A tyrosine on a surface loop is the most distinctive residue at this site on a STAS/SEC14 domain-containing protein from Cytophagales. Nearby loops add threonines, a valine and two basic side chains, and a helix contributes a leucine. The binder is a 69-residue minibinder that faces this surface with two helices.

Target sequence: MPRQQPEEITASRLEEMRTPTGKIFLQIDLAPQERWIYNNWIGYPTHENVAKGAMKYLDWMQAKGLSAVLNDNRQLVGRWDGSIDWLEKNWIPYAVKTGLKFWAHLDNPGTLSVNSADLLIARTRGKFEVKIFDDQAAAEHWLLERQKAKR

Starting binder: PTVAQLKRIRRAHKAMLADVEAIEAGMPGDPEVLLEKRLVRDEIRDLKALIAKKKRENAANGIPPGAND

Backbone model:
Amino acid sequence: MPRQQPEEITASRLEEMRTPTGKIFLQIDLAPQERWIYNNWIGYPTHENVAKGAMKYLDWMQAKGLSAVLNDNRQLVGRWDGSIDWLEKNWIPYAVKTGLKFWAHLDNPGTLSVNSADLLIARTRGKFEVKIFDDQAAAEHWLLERQKAKR
Amino acid sequence: PTVAQLKRIRRAHKAMLADVEAIEAGMPGDPEVLLEKRLVRDEIRDLKALIAKKKRENAANGIPPGAND
Repeated sequence: MPRQQPEEITASRLEEMRTPTGKIFLQIDLAPQERWIYNNWIGYPTHENVAKGAMKYLDWMQAKGLSAVLNDNRQLVGRWDGSIDWLEKNWIPYAVKTGLKFWAHLDNPGTLSVNSADLLIARTRGKFEVKIFDDQAAAEHWLLERQKAKR
Repeated sequence: PTVAQLKRIRRAHKAMLADVEAIEAGMPGDPEVLLEKRLVRDEIRDLKALIAKKKRENAANGIPPGAND
């Protein structure tokens, strides 16, 4: 039986989203070996940018035939509580529709951002698997193991 | 983006600054809150400059004040 050789072993940039003043607020990458969508959020989160970015990376996830996301808030500054109602009403249903199964949230411990992540996770109500991490290798390991267990 | 869209975005940032200042009042000296406040203030300043630049561009192209607001 012919087997495909792994040819892609590095991350590749899918999209870089910018504010009107030219500042990067989100980098969306295809992880090495194309196993999840990786989000790098940068700067303080406006409601509009959270909404645009969150929907866009699900579009990329679906286009790549993936079901796993590593959402990295370690460069994000501040809280995003003001987005939680919108994310529950619009993003969570779209995440289900586009096939999200595993959402790893990577953040620095004790930040305002991780408190907002706790609020969002409570709103998911088990529609997909979610977990918060403070270590990137642990988050990546979890995503790998969860994807294998579902095969 | 239009001058009107940029002004709407700046108003949203001014509202965000007020929220950050309320949080700061309860957490005086917190490094993360201070950083967020600085970043939001810097963006408001940059938006003011961008709005002024866009208004000059509109005037140079014959677009009256308020037409694209």

All structures and outcomes here are predictions from a model, and none has been checked by experiment.

At the start, binder helix 1 places H13 and M16 against target Y44 and T46, and I23 against target R79. Helix 2 runs from E32, beside target T111 and L112, through a hydrophobic stretch over target V77 and Y44, to E43 and D46, which pair with target K23. Each trial edits the current lead, initially this design, and is compared with it.

Trial 1, L35F/L50F, is far inferior by the score. These helix 2 leucines rest on target V77 and T21, respectively, and with phenylalanines the binder has no reliable pose. The rings may be too bulky, though either one could be responsible.

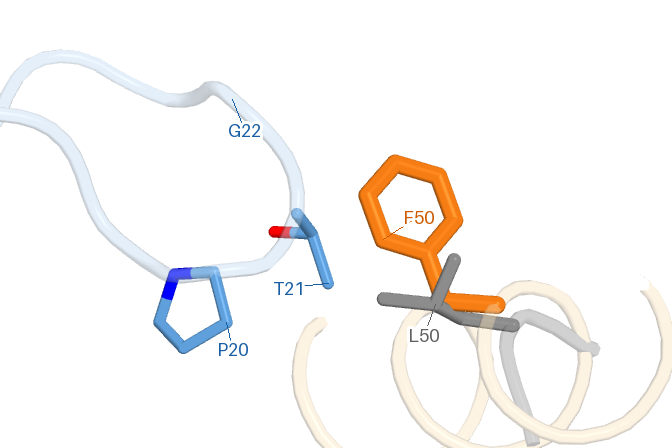
L50F beside target P20, T21 and G22, with the old side chain gray, the new one orange and target residues blue, as in all close-ups. Only one of the repeated predictions is pictured each time, with dashes for its possible hydrogen bonds; the description keeps to bonds found in a majority of the models.

Trial 2 makes L6T/E32K, and the result is much inferior. Binder L6 only grazes target P20, whereas E32 hydrogen-bonds to the backbone of target G78 and L112. Lysine cannot accept hydrogen bonds as a carboxylate does, which may explain why no dependable pose emerges.

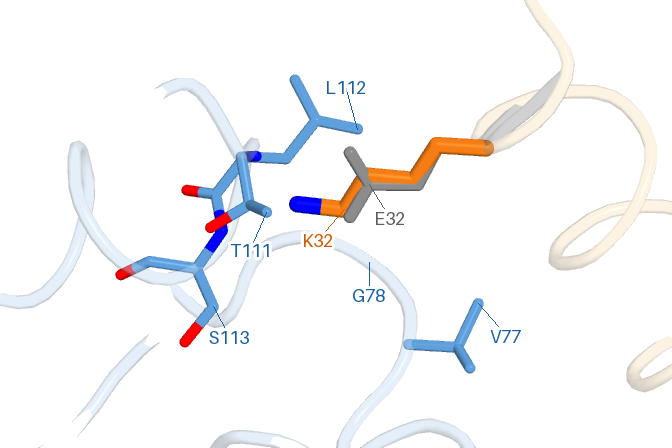
E32K, laid onto the earlier pose, near target G78, T111 and L112.

In trial 3, L35Y/E43L is also inferior by a wide margin, and its placement is uncertain. Binder E43 hydrogen-bonds to target T21 and forms a salt bridge with target K23, neither of which a leucine side chain can do. The tyrosine may also crowd target V77.

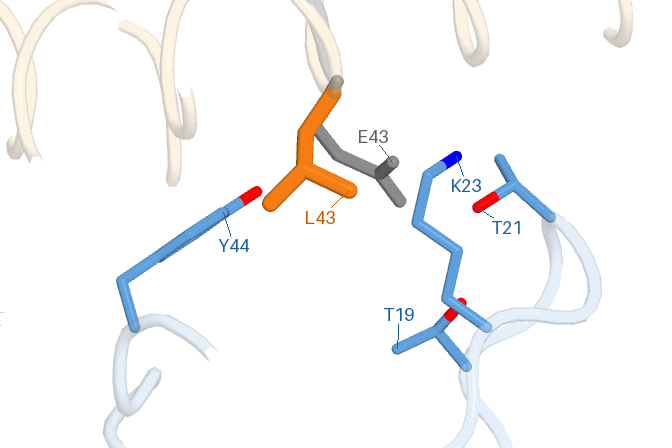
E43L, laid onto the earlier pose, near target T21, K23 and Y44.

Trial 4, I23E/E36M, is superior by the score and becomes the current lead. On helix 1, E23 replaces simple packing against target R79 with a salt bridge. On helix 2, M36 lies against target Y44, where the glutamate touched target G78. Acid against arginine and methionine against an aromatic ring are both plausible gains, but their shares cannot be separated.

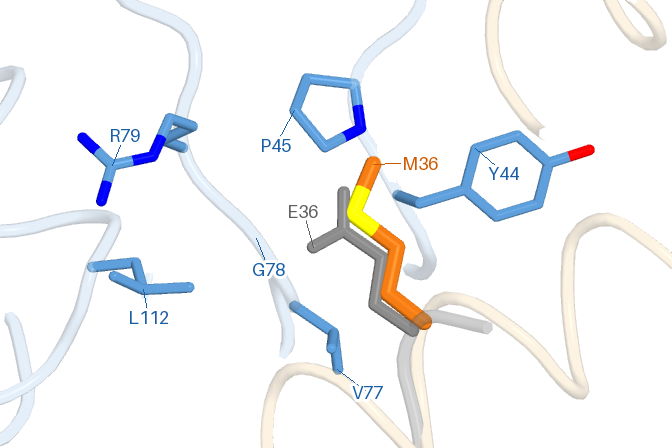
E36M among target Y44, V77, G78 and R79.

With R8K/D46N, trial 5 is far inferior. Binder R8 and D46 form salt bridges with target E48 and K23, respectively. The variant adopts a different pose, in which K8 merely brushes target Q62 and N46 target K56. These chemically modest edits may remove charge pairs that help orient the binder.

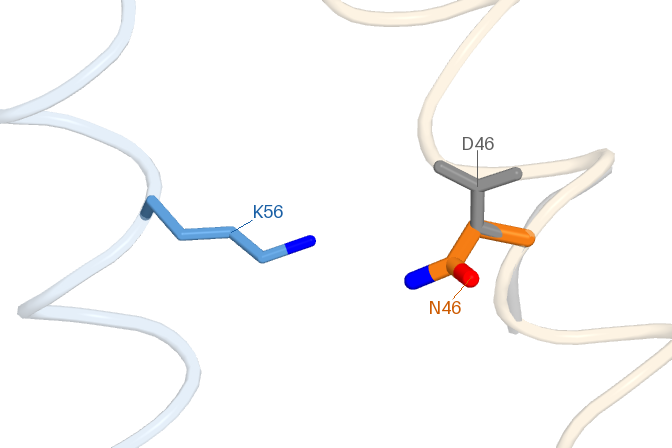
D46N near target K56, with the old binder laid onto the new pose.

Trial 6, E23A/M36S/L50I, proves greatly inferior. Alanine gives up the salt bridge to target R79, and serine is apparently too short to reach target Y44. Binder I50 keeps contact with target T21 but not P20, and binder R8 loses its bridge to target E48.

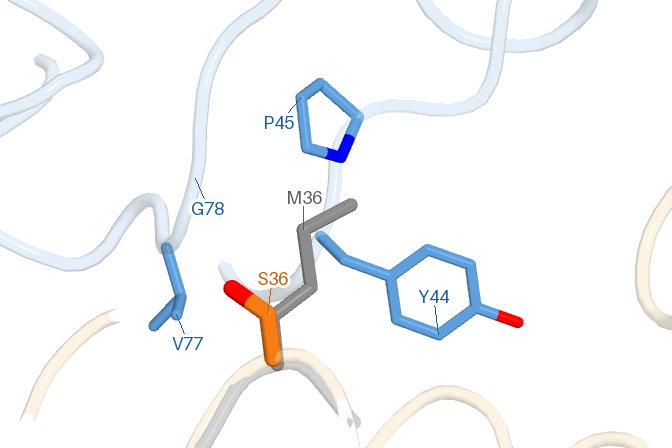
M36S near target Y44, V77 and G78.

In trial 7, M16D/D19Q is superior, and both helix 1 edits are carried forward. Binder M16 packs against target Y44 and T46; D16 still touches the tyrosine and also hydrogen-bonds to it, as binder H13 stops doing so. Binder M36 gains contact with target L112 and L39 with target G43, while E32 loses its bond to target G78. Position 19 has no persistent contact in either form, so D16 is the likelier contributor, though it is not tested alone.

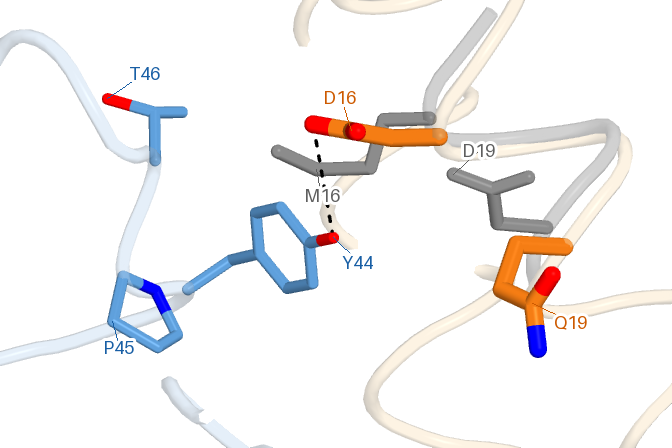
M16D and D19Q near target Y44, P45 and T46.

Trial 8, E24Y/V40I/I63H, is superior by the score and takes over as the current lead. On helix 1, E24 has no lasting contact, but Y24 lies against target R79 and L112. An aromatic ring suits both arginine's flat charged group and leucine's hydrocarbon, so this is the most evident gain. Binder I40 touches target Y44 as the valine did, and loop position 63 stays clear of the target.

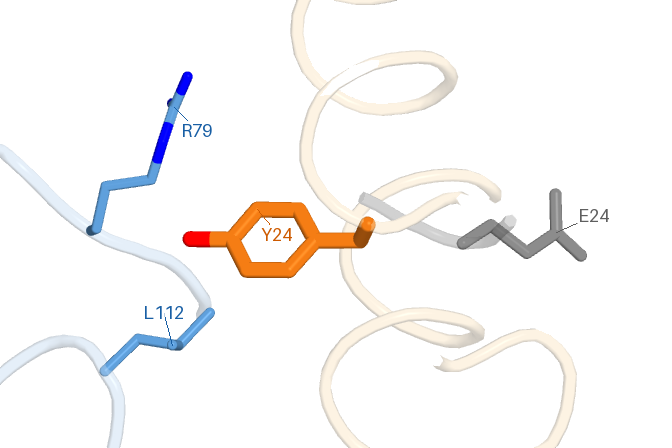
E24Y with target R79 and L112.

Trial 9 combines E32K/L47F/L50Q and is much inferior, with no trustworthy pose. Lysine again replaces the glutamate bonded to the target L112 backbone. Both leucines on target T21 change as well, one to a larger residue and one to a polar one, so either end of helix 2 could be at fault.

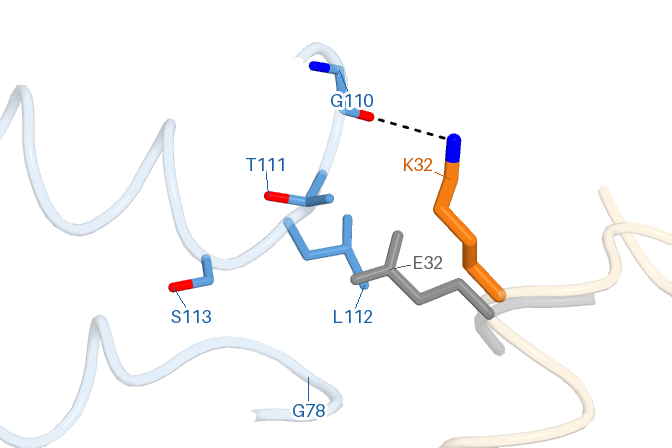
E32K near target G78, T111 and L112.

In trial 10, I9M/E23Y/E32S is inferior. Binder M9 makes firmer contact with target P20 than the isoleucine did, but Y23 offers target R79 only packing in place of a salt bridge. The short S32 loses the backbone hydrogen bond and just skims target V77 and L112. The polar losses seem to outweigh the added packing.

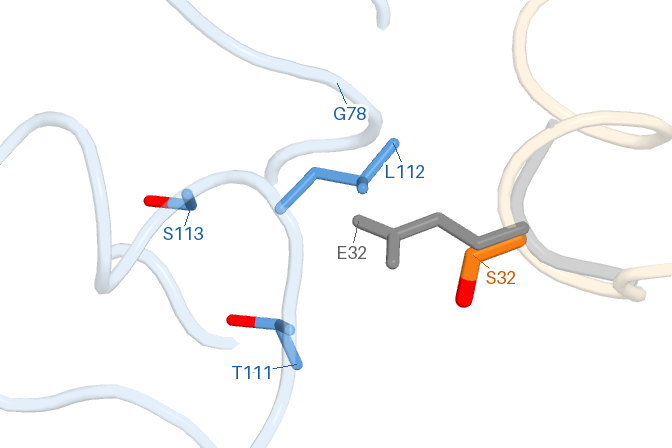
E32S near target G78, T111 and L112.

Y24V/L39W/L47N, in trial 11, is inferior by a large margin. Binder V24 no longer reaches target R79 or L112, and N47 keeps little of the leucine's contact with target T21. On helix 2, W39 adds target Y44 to its neighbors G43 and V77, but any benefit is insufficient.

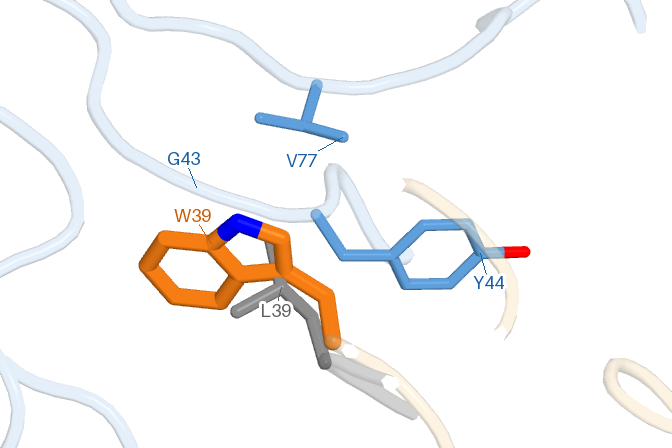
L39W with target G43, Y44 and V77.

Trial 12, E32T/E43T/D46T, is far inferior and yields no credible pose. It removes three acids from helix 2, which bond to the target L112 backbone or pair with target K23. Threonine is polar, but it lacks their charge and the reach of glutamate.

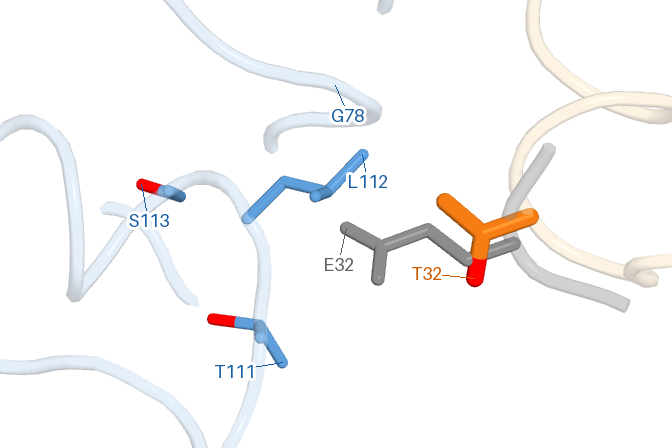
E32T near target G78, T111 and L112.

Trial 13, I9V/L39F, is about level by the score, so the current lead stays. Binder V9 settles against target P20, and F39 touches target G43 and V77 just as the leucine does, while binder M36 loses contact with target L112. Position 39 appears to tolerate a ring without clear benefit.

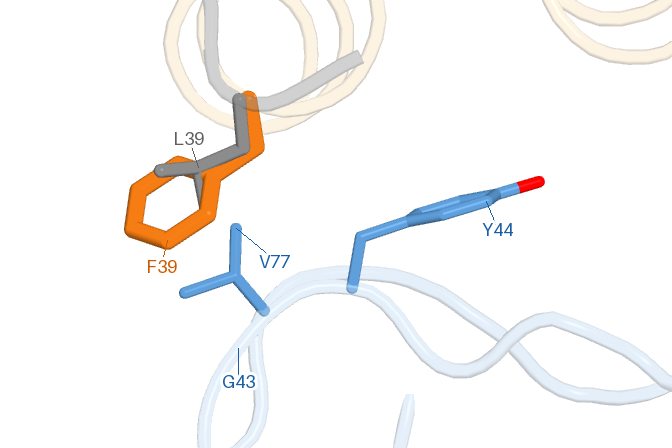
L39F with target G43, Y44 and V77.

In trial 14, E23N/L47A is inferior. The neutral N23 loses the salt bridge to target R79, and binder Y24 also parts from that arginine. Alanine at binder position 47 scarcely reaches target T21. Both charge pairing and packing are reduced, and either could account for the decline.

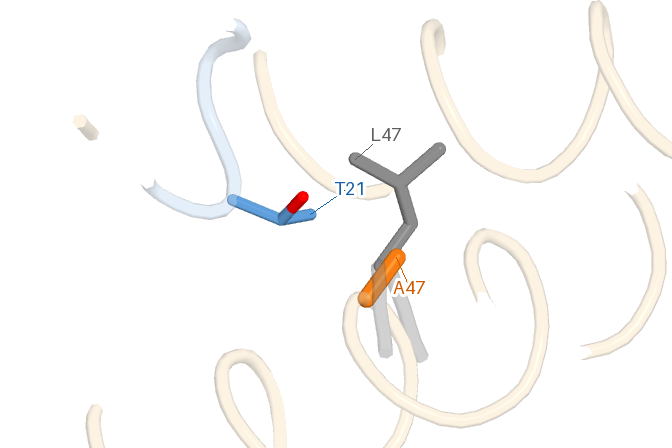
L47A beside target T21.

Trial 15, E32P/E43R, is greatly inferior, and the binder cannot be placed with confidence. Proline removes the carboxylate bonded to target L112 and may distort helix 2. Arginine puts a positive charge where the glutamate paired with target K23, so repulsion is likely.

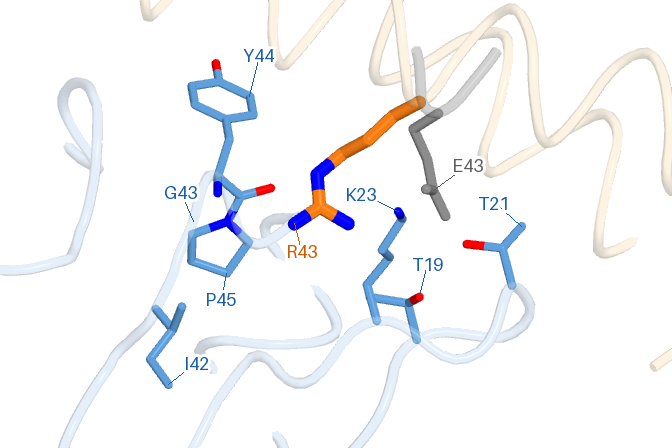
E43R near target T21, K23 and Y44.

With L6Y/E32N, trial 16 is inferior by the score. Binder position 6 only grazes target P20 before and after. The shorter, neutral N32 loses the backbone hydrogen bond and makes only glancing contact with target G110, T111 and L112, which makes it the more probable cause.

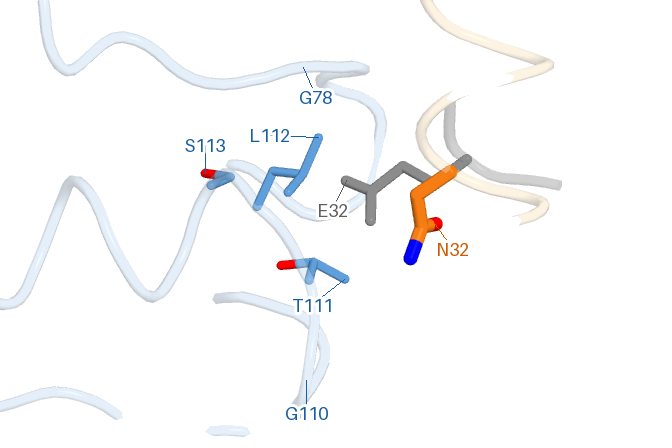
E32N near target G110, T111 and L112.

Trial 17, P1M/M36W, is roughly equal to the current lead and is not kept. At the binder's amino terminus, M1 packs against target P20, which the proline only brushed. Binder W36 retains the methionine's partners and adds target V77 and R79, and H13 regains its hydrogen bond to target Y44. However, binder E23 and Y24 both lose target R79, so gains and losses may cancel.

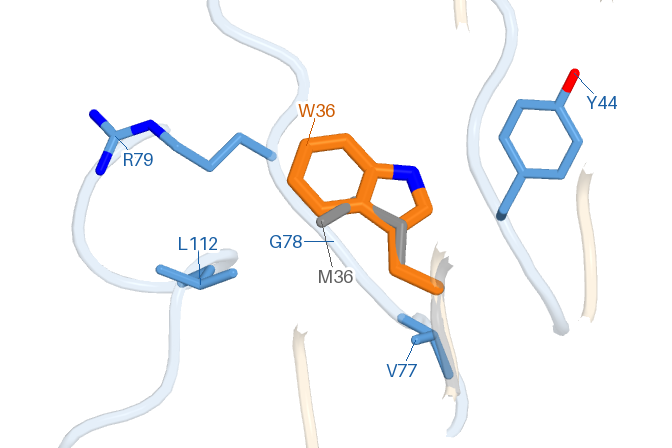
M36W among target Y44, V77, G78, R79 and L112.

Trial 18, E32Y/E43S, is far inferior, and the pose shifts. Binder Y32 lies against target V77 and L112 and hydrogen-bonds to the backbone of target G78 instead of L112. Binder S43 keeps none of the glutamate's contacts with target T21 and K23, and Y24 leaves target R79. The new contacts apparently cannot replace those lost.

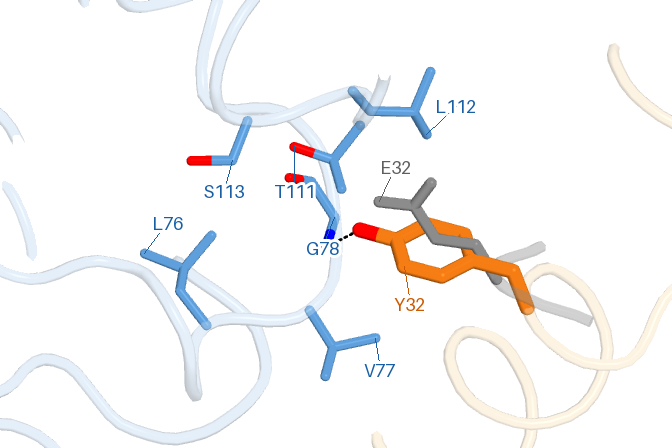
E32Y near target V77, G78 and L112.

The best design overall comes from trial 8 and carries M16D/D19Q/I23E/E24Y/E36M/V40I/I63H. It is far superior to the start by the score, and its interface is predicted with confidence.

Final binder: PTVAQLKRIRRAHKADLAQVEAEYAGMPGDPEVLLMKRLIRDEIRDLKALIAKKKRENAANGHPPGAND

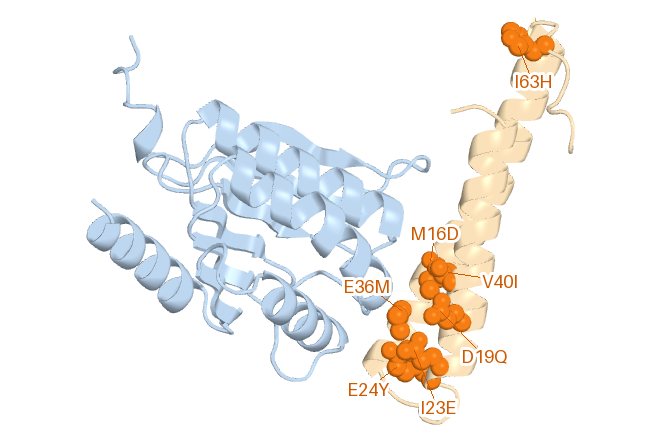
The final complex, with the target pale blue, the binder pale orange and side chains that differ from the start as orange spheres.

For this target, the predictions favor a hydrophobic center bordered by well-placed acids, although every trial changes several residues and individual roles are inferred. On helix 2, they favor E32 bonded to the target L112 backbone, E43 engaging target T21 and K23, and D46 sharing that lysine. Every variant that replaces one of these acids is inferior. On helix 1, they favor D16 bonded to target Y44, with E23 and the aromatic Y24 together holding target R79.

In the center, binder L35, M36, L39 and I40 cover target V77 and Y44, while L47 and L50 rest on target T21. Medium-sized hydrophobic side chains suffice here: variants with F39 or W36 are only level, and those with rings at 35, 47 or 50 are far inferior. The predictions argue against neutralizing or reversing the interface acids, and against small or polar replacements at binder positions 24, 36 and 47.